Design review: a nanobody against a stress-response A/B barrel domain protein

The target is a stress-response A/B barrel domain-containing protein from Burkholderiales, and the sequence used may be one domain of it.

Target sequence: MIKHIVMWNIRGETADKKRVSALFVKSRFETLIGVIPGLTSLEVGLDTSGVDYACDVVLYTEFADQQALENYATHPEHLRVKQEIGDLRISRYQVDYPWDVAETVERAI

Starting nanobody sequence: QVQLQESGGGLVQAGGSLRLSCAASGSISSGAFLGWYRQAPGKQREFVAISYLGVGVYAGSVKGRFTISRDNAKNTVYLQMNSLEPEDTAVYYCNVLQGTASYWGQGTQVTVSA

Backbone model:
């Protein structure tokens, strides 16, 4: 299993415009649930900390394997969502890492 | 199902104004995103404006010239386009995003002549 975690800052000159834009990004990515093969989990979170170094939005995704993640990157539905969001995302930070469910279960016991 | 039909497009000279309408058939929730997009020949569809709970957000290229609005009684979304430029020439599409369901109209052509 691969965890793919992306954080963005969101364009907006006022707090309410940034929040609407962040909610819009969330809603567009949620259209991918159940649509992309091998995308096994998708969650979008909005920052509530308000600290100076916080990003505005996080996309948390899980993929069955590395191939599923690579297929997602070029999937027509993913590309459509990116186009629909336009220039609302103004910076991007990313961490990808493997997570073995079988190893996780062993550690929990 | 929600069906969307755009109208109000046409040919206009630079500096002119147009108002696009998007009539919706079916129920649109208060938590829906309302939007306008456009596609010029040979280009990808691009974001123009969205509205959520009366708050409008605009692409940088149209900010201050375009205004998105809604008439709940008529179940209609509007795009007021002022100070039109030839670069605004495109097919304009209405969009409603309601939960994970996204609905698109068929588009209306706007042509801005120099």
């Amino acid at each position: 299993m691969i965890k793919h975690i992306v954080m963005w800052n969101i364009r907006g000159e006022t707090a309410d415009k940034k929040r609407v834009s962040a909610l819009f990004v969330k809603s567009r990515f949620e259209t991918l649930i159940g649509v992309i093969p091998g995308l096994t989990s998708l969650e979008v979170g909005l920052d509530t900390s308000g600290v100076d170094y916080a990003c505005d939005v996080v996309l948390y995704t899980e993929f069955a394997d590395q191939q599923a993640l690579e297929n997602y990157a070029t999937h027509p539905e993913h590309l459509r969502v990116k186009q629909e969001i336009g220039d609302l995302r103004i910076s991007r930070y990313q961490v990808d890492y493997p997570w073995d469910v079988a190893e996780t279960v062993e550690r929990a016991i | 199902q929600v069906q969307l039909q755009e109208s109000g497009g046409g040919l206009v000279q630079a500096g002119g104004s147009l108002r696009l309408s998007c009539a919706a058939s079916g129920s649109i929730s208060s938590g829906a995103f309302l939007g306008w997009y456009r596609q010029a020949p040979g280009k990808q569809r691009e974001f123009v404006a969205i509205s959520y709970l009366g708050v409008g957000v605009y692409a940088g290229s149209v900010k201050g010239r375009f205004t998105i609005s809604r008439d709940n009684a008529k179940n209609t979304v509007y795009l007021q386009m002022n100070s039109l430029e030839p670069e605004d020439t495109a097919v304009y599409y209405c969009n409603v995003l309601q939960g994970t369901a996204s609905y698109w109209g068929q588009g209306t052509q706007v042509t801005v002549s120099a």

Every structure and every binding outcome below is computed, with no measured affinity behind any of them; residues are numbered sequentially along each chain, not by an antibody scheme.

The first candidate carries the mutation Thr100Ile, in CDR3 of the binder. It is computed to be neutral, so the starting design stays the parent. Thr100 lies against the target's Glu30, and Ile100 does the same. Isoleucine offers more nonpolar surface, but its neighbor here is a charged side chain, which probably gives that surface little to gain.

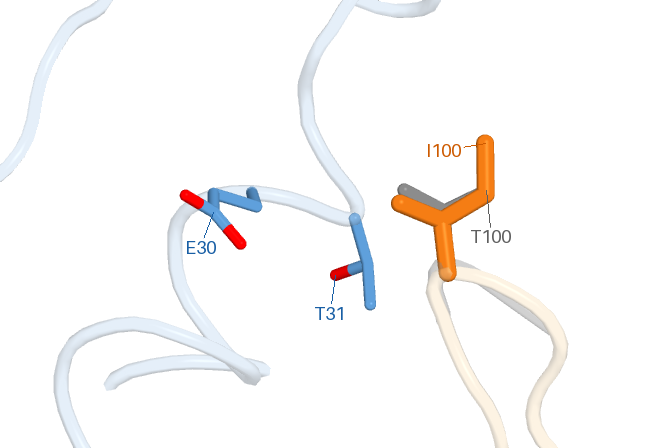
Close-up of Thr100Ile, with the old side chain in gray, the new one in orange and the target's Glu30 and Thr31 in blue. Each close-up shows one of several predicted models, with close polar atoms joined by dashes; the text follows the consensus of the predictions, so the two can differ.

The next candidate has Ile50Phe, in CDR2. It is a better predicted binder than the starting design and becomes the parent. Ile50 touches only Phe24 of the target; Phe50 keeps that contact and adds Val20 and Ser21, all on the target's helices. Val57 of the binder loosens its hold on Lys17 and Val20 in exchange. The likely reason for the gain is that a larger, aromatic side chain covers more of this mostly nonpolar patch.

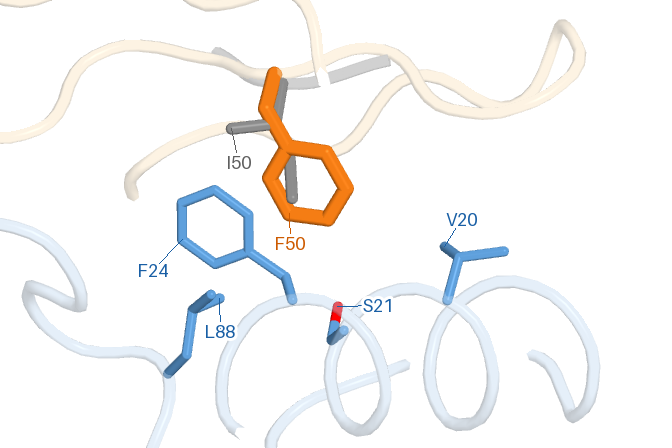
Close-up of Ile50Phe, with the target's Val20, Ser21, Phe24 and Leu88.

Phe33His changes a CDR1 residue. The mutation is computed to be strongly unfavorable, and the parent is unchanged. Phe33 sits against the target's Leu23, Phe24 and Ser27, whereas His33 keeps only Phe24. The hydrogen bond between the binder's Asn95 and the target's Arg28 disappears as well. Histidine is smaller and more polar than phenylalanine, so it is probably a weak substitute beside Leu23 and Phe24.

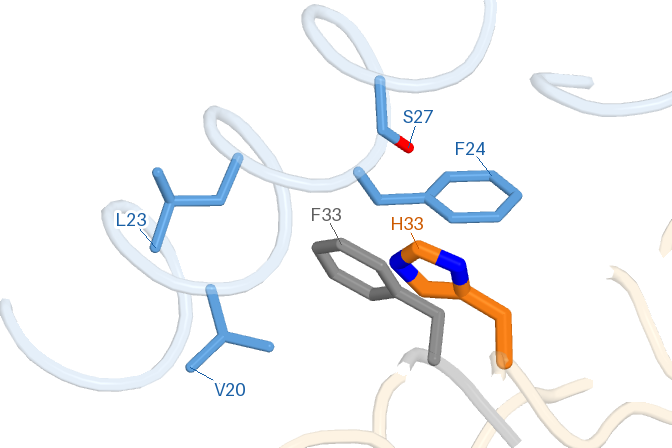
Close-up of Phe33His, with the target's Val20, Leu23, Phe24 and Ser27.

Leu97Phe, in CDR3, comes next. Its computed effect is neutral, and the parent stays as it is. Leu97 packs against Ser27 and Arg28 of the target; Phe97 holds both and reaches Thr31 too. The extra contact does not translate into a predicted gain, perhaps because the added neighbor is a small, partly polar residue that offers an aromatic ring little.

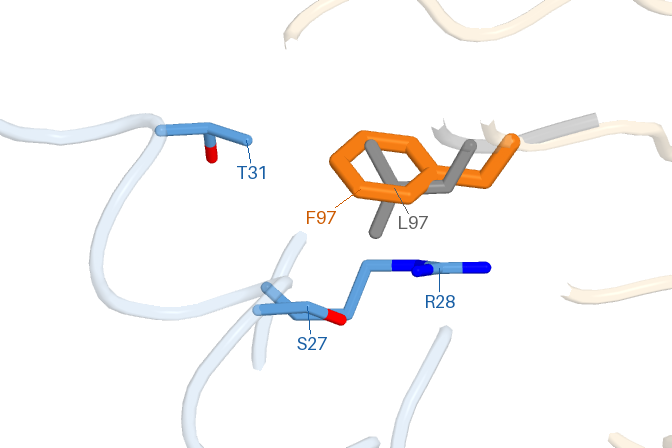
Close-up of Leu97Phe, with the target's Ser27, Arg28 and Thr31.

In the following candidate, Val57Arg alters CDR2. It is a far poorer predicted binder, and the parent is kept. In the parent, Val57 makes only light contact with Lys17, Val20, Ser21 and Leu88 of the target. With Arg57 the prediction does not settle on a reliable placement, so there are no new contacts to interpret. A plausible cause is that a long, positively charged side chain is poorly suited to a spot beside the target's Lys17, which is also positive.

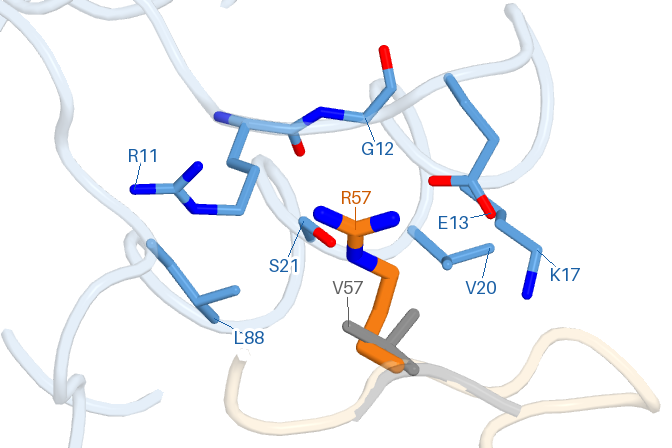
Close-up of Val57Arg, the variant laid onto the earlier design's pose, with the target's Arg11, Gly12, Glu13, Lys17, Val20, Ser21 and Leu88.

Two CDR2 mutations arrive together in the next candidate, Phe50Met + Val57Pro. The pair is computed to be strongly unfavorable, and the parent does not change. Met50 still meets Val20 and Phe24 of the target but gives up Ser21. Pro57 rests on Leu88, and the binder's Val55 gains contact with Asp16. Against that, two hydrogen bonds made by the binder's backbone are lost, from Gly56 to Lys17 and from Gly60 to Asp87. Proline's rigidity may disturb the loop, but the two mutations are not separated here, so neither can be blamed alone.

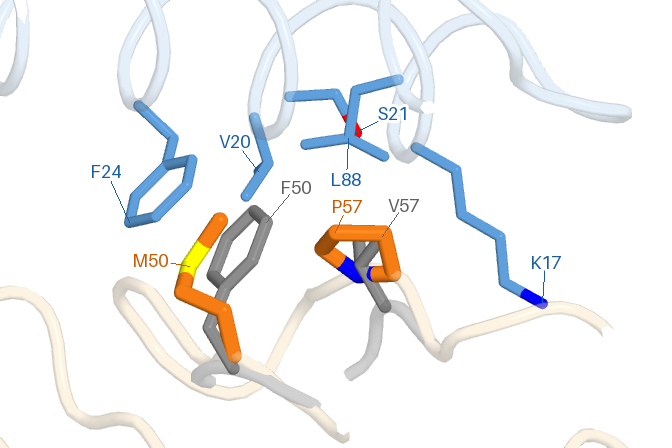
Close-up of Phe50Met + Val57Pro, with the target's Lys17, Val20, Ser21, Phe24 and Leu88.

Phe33Trp returns to the CDR1 position. This is a far poorer predicted binder, and the parent holds. Trp33 touches the same three target residues as Phe33, namely Leu23, Phe24 and Ser27. Around it, the binder's Leu97 picks up Thr31 while Tyr52 lets go of Leu23. These small shifts do not account for so large a drop; the greater bulk of tryptophan may simply be hard to fit in this space.

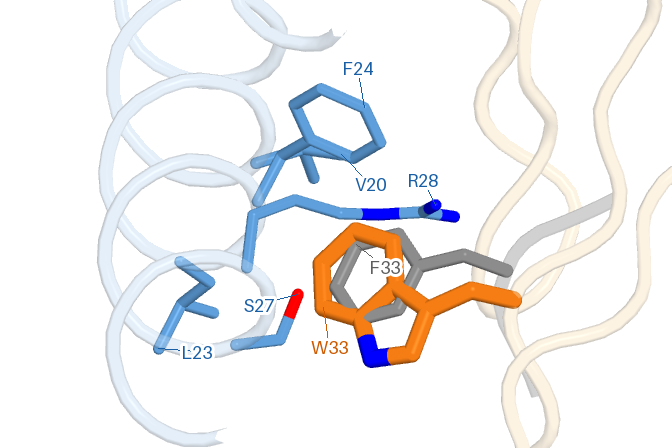
Close-up of Phe33Trp, with the target's Val20, Leu23, Phe24, Ser27 and Arg28.

The next candidate combines Leu53Lys + Tyr58Asp, both in CDR2. Together they are computed to be favorable, and this design becomes the parent, now carrying Phe50, Lys53 and Asp58. Neither Leu53 nor Tyr58 has a steady contact with the target, and Lys53 has none either. Asp58 makes a hydrogen bond to Arg11 through its backbone, not its side chain. Elsewhere the exchange is mixed: Arg45 gains a backbone hydrogen bond to Gln83 and Val57 settles against Lys17, while Gln44 loses a hydrogen bond to Gln83, Gly56 loses its backbone hydrogen bond to Lys17, and Lys63 loses a salt bridge with Glu13. The contacts do not clearly explain the gain, and it cannot be divided between the two mutations. What can be said is that replacing Leu53 and Tyr58 sacrifices no steady packing on the target.

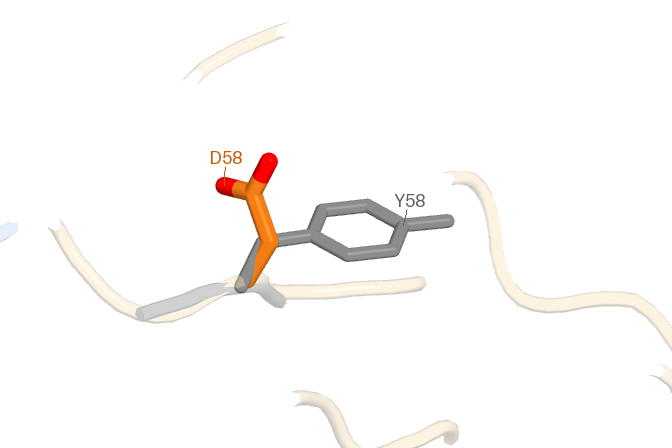
Close-up of Tyr58Asp, where no target residue is close enough to be drawn.

Phe50Asp is tried next at the CDR2 position already seen. It is computed to be strongly unfavorable, leaving the parent in place. Phe50 lies against Val20, Ser21 and Phe24 of the target; with Asp50, no dependable placement of the binder emerges. A short, negatively charged side chain cannot replace aromatic packing against Val20 and Phe24, which is the probable cause.

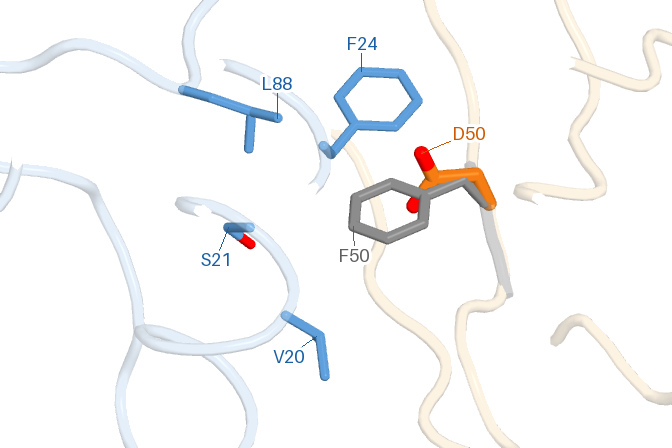
Close-up of Phe50Asp, the variant laid onto the earlier design's pose, with the target's Val20, Ser21, Phe24 and Leu88.

Another CDR2 mutation, Tyr52Arg, follows. The result is a poorer predicted binder, and the parent remains. Tyr52 packs against the target's Val20 and Leu23, while Arg52 only grazes them. Phe50 gains Leu88 and Val55 gains Asp16, but these do not appear to make up the difference. Arginine's charge is likely a poor match for two nonpolar partners that suit an aromatic ring.

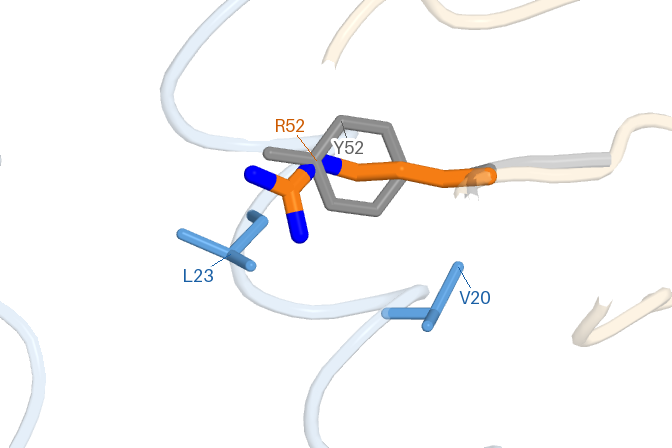
Close-up of Tyr52Arg, with the target's Val20 and Leu23.

The next candidate joins Phe50Leu in CDR2 with Thr100Asp in CDR3. The combination is computed to be neutral, so the parent is retained. The binder sits differently on the target in this model. Leu50 keeps Phe24 but not Val20 or Ser21. Thr100 had only slight contact with Glu30 and Thr31; Asp100 instead hydrogen-bonds through its side chain to the backbone of Glu13 and Thr14 and to Thr14 itself, and packs near Lys17. The new polar contacts may offset the lost packing, but with two mutations and a changed pose, neither effect can be isolated.

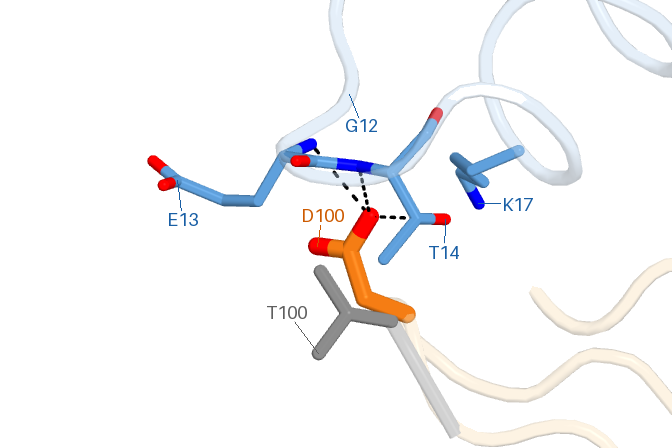
Close-up of Thr100Asp, the old binder laid onto the new pose, with the target's Gly12, Glu13, Thr14 and Lys17.

Ala59Leu enlarges a side chain at the end of CDR2. It is a far poorer predicted binder, and the parent stands. Ala59 lightly touches Arg11 and Asp87 of the target; Leu59 touches only Asp87, and Phe50 loses its contact with Ser21. The extra bulk probably crowds a place where the binder runs close to the target, and its nonpolar surface has only charged neighbors there.

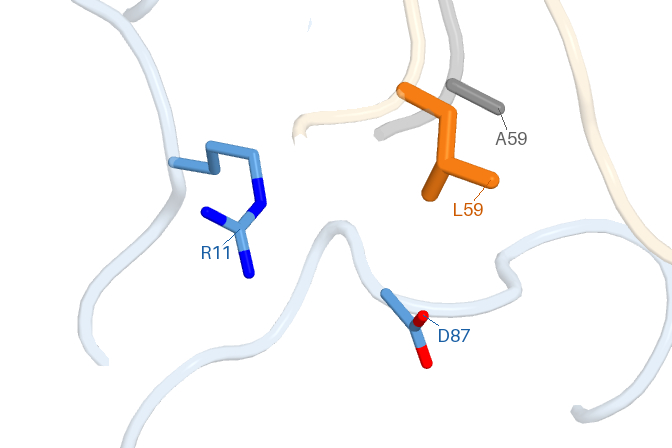
Close-up of Ala59Leu, with the target's Arg11 and Asp87.

Leu97Phe appears again, this time in a parent that has Lys53 and Asp58. Here it is computed to be favorable, and the design carrying it becomes the parent. Leu97 packs on Ser27 and Arg28; Phe97 keeps Arg28, drops Ser27, and adds Phe24 and Glu84. Ser61 gains a backbone hydrogen bond to Asp87, while Asn95 loses its hydrogen bond to Arg28. In the earlier background the same ring reached Thr31 and not Phe24. Contact between two aromatic side chains may be what makes the mutation worth more here, though the contacts alone cannot prove it.

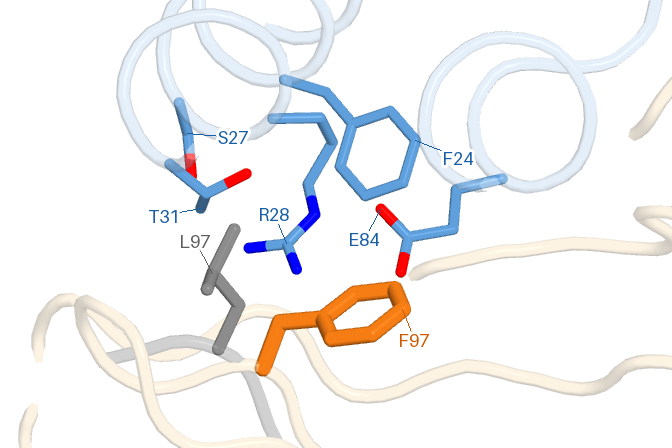
Close-up of Leu97Phe in the later parent, with the target's Phe24, Ser27, Arg28, Thr31 and Glu84.

Val57Ser, in CDR2, is the mutation in the following candidate. It is computed to be unfavorable, and the parent is not replaced. Val57 packs against the target's Lys17; Ser57 exchanges that for a hydrogen bond to Ser21. Val55 gains Asp16, and Ser61 loses its backbone hydrogen bond to Asp87. Serine is smaller and more polar, and its one new hydrogen bond apparently does not repay the lost packing.

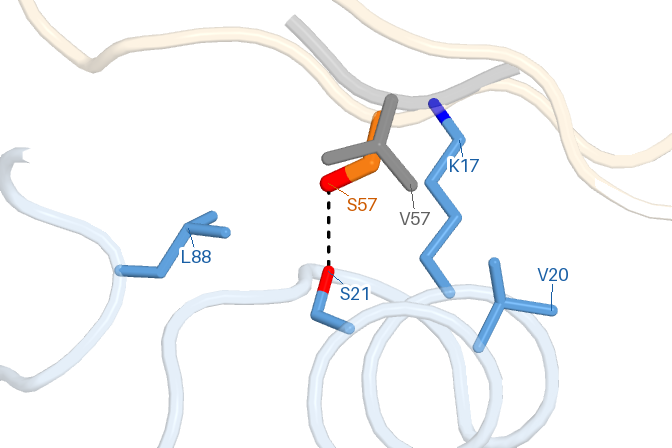
Close-up of Val57Ser, with the target's Lys17, Val20, Ser21 and Leu88.

Tyr52Arg is then tested in the parent that carries Phe97. It is a far poorer predicted binder in this setting, and the parent is unaffected. Tyr52 packs on Val20, whereas Arg52 has only faint contact with Val20 and Leu23. Gln44 gains a hydrogen bond and packing with Gln83, and Val55 gains Asp16. The losses reach further: Ser61 gives up its backbone hydrogen bond to Asp87, and Phe97 gives up Phe24 and Glu84. As before, a charged side chain seems unable to stand in for the aromatic one beside Val20.

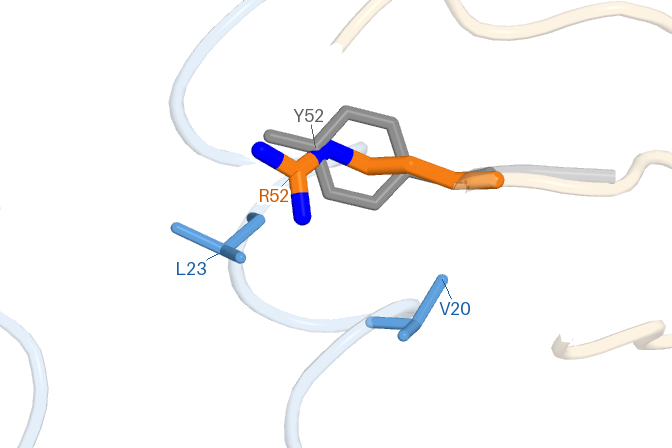
Close-up of Tyr52Arg in the later parent, with the target's Val20 and Leu23.

Phe50Ile puts the starting design's residue back at position 50. The mutation is computed to be strongly unfavorable, and the parent keeps Phe50. The binder's pose shifts, and Ile50 packs only on Val20, without the Ser21 and Phe24 contacts of Phe50. The smaller side chain, lacking an aromatic ring, probably covers too little of the patch.

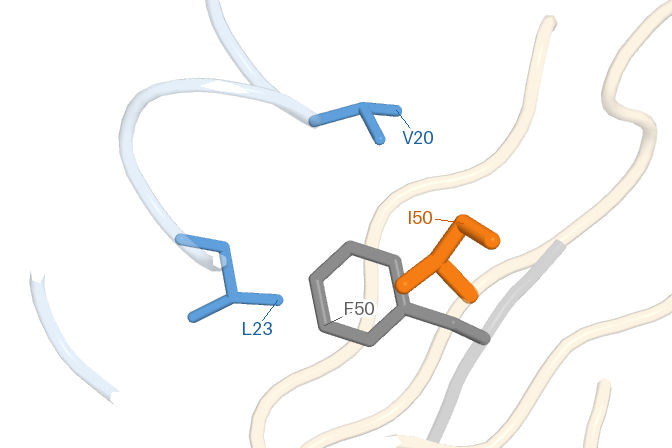
Close-up of Phe50Ile, the old binder laid onto the new pose, with the target's Val20 and Leu23.

Tyr52Phe removes a single hydroxyl group in CDR2. It is computed to make no real difference, and the parent is left as it was. Phe52 packs on Val20 just as Tyr52 does, and Val55 gains contact with Asp16. The ring is preserved, and the hydroxyl has no listed hydrogen bond to the target, so its loss plausibly costs little.

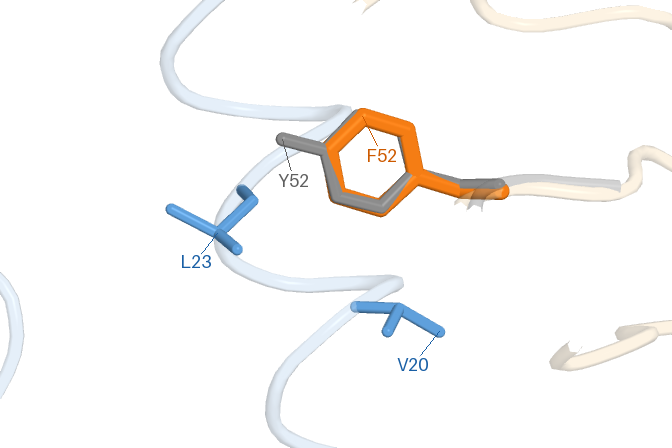
Close-up of Tyr52Phe, with the target's Val20 and Leu23.

The best design overall is therefore the parent that came from the second Leu97Phe candidate. It differs from the starting design by Ile50Phe, Leu53Lys, Tyr58Asp and Leu97Phe, and it is a far better predicted binder than that design.

Final nanobody sequence: QVQLQESGGGLVQAGGSLRLSCAASGSISSGAFLGWYRQAPGKQREFVAFSYKGVGVDAGSVKGRFTISRDNAKNTVYLQMNSLEPEDTAVYYCNVFQGTASYWGQGTQVTVSA

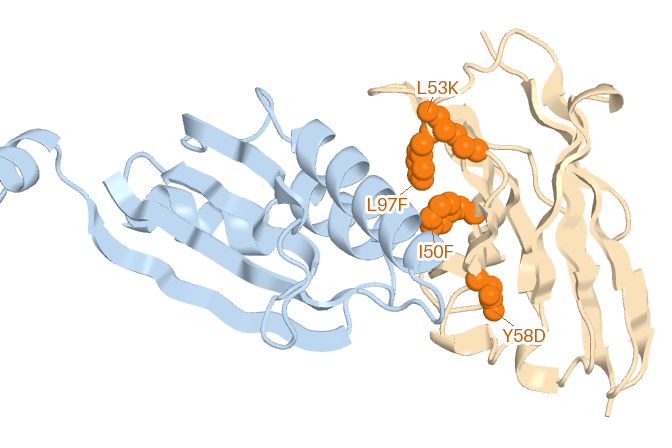
The whole final complex, with the target in pale blue, the binder in pale orange and the side chains that differ from the start as orange spheres.

What this target wants, as far as the predictions go, is a set of aromatic side chains laid over the nonpolar part of its helices, around Val20, Leu23 and Phe24. Position 33 favors phenylalanine: histidine loses contacts and tryptophan keeps them, yet both are predicted to be much poorer. Position 50 also favors phenylalanine. Isoleucine and aspartate do worse there on their own; methionine and leucine were seen only alongside other mutations, so their own effects remain open. Position 52 wants an aromatic ring, with tyrosine and phenylalanine about equal and arginine unfavorable in both parents tried.

Position 97 accepts phenylalanine, but its value depends on the rest of the binder: neutral in one parent, favorable in another. Position 57 favors a modest nonpolar side chain; valine is predicted to be better than serine or arginine, and proline was tried only with a second mutation. Position 59 is best kept small, since leucine is strongly unfavorable. Position 100 is tolerant of isoleucine, while aspartate there was seen only with a second mutation and a changed pose. Lys53 and Asp58 are supported as a pair, not individually.

At the edge of the site, Tyr37 hydrogen-bonds through its side chain to the backbone of Glu84, Phe47 packs on Leu88, and the backbones of Arg45, Gly60 and Ser61 hydrogen-bond to Gln83 or Asp87. None of these five positions was varied, so keeping them is a cautious choice, not a tested one. The predictions advise most clearly against placing charge at positions 50, 52 or 57, adding bulk at 59, and replacing Phe33. They also show that counting contacts is not enough: Trp33 keeps every target contact of Phe33 and still fares far worse.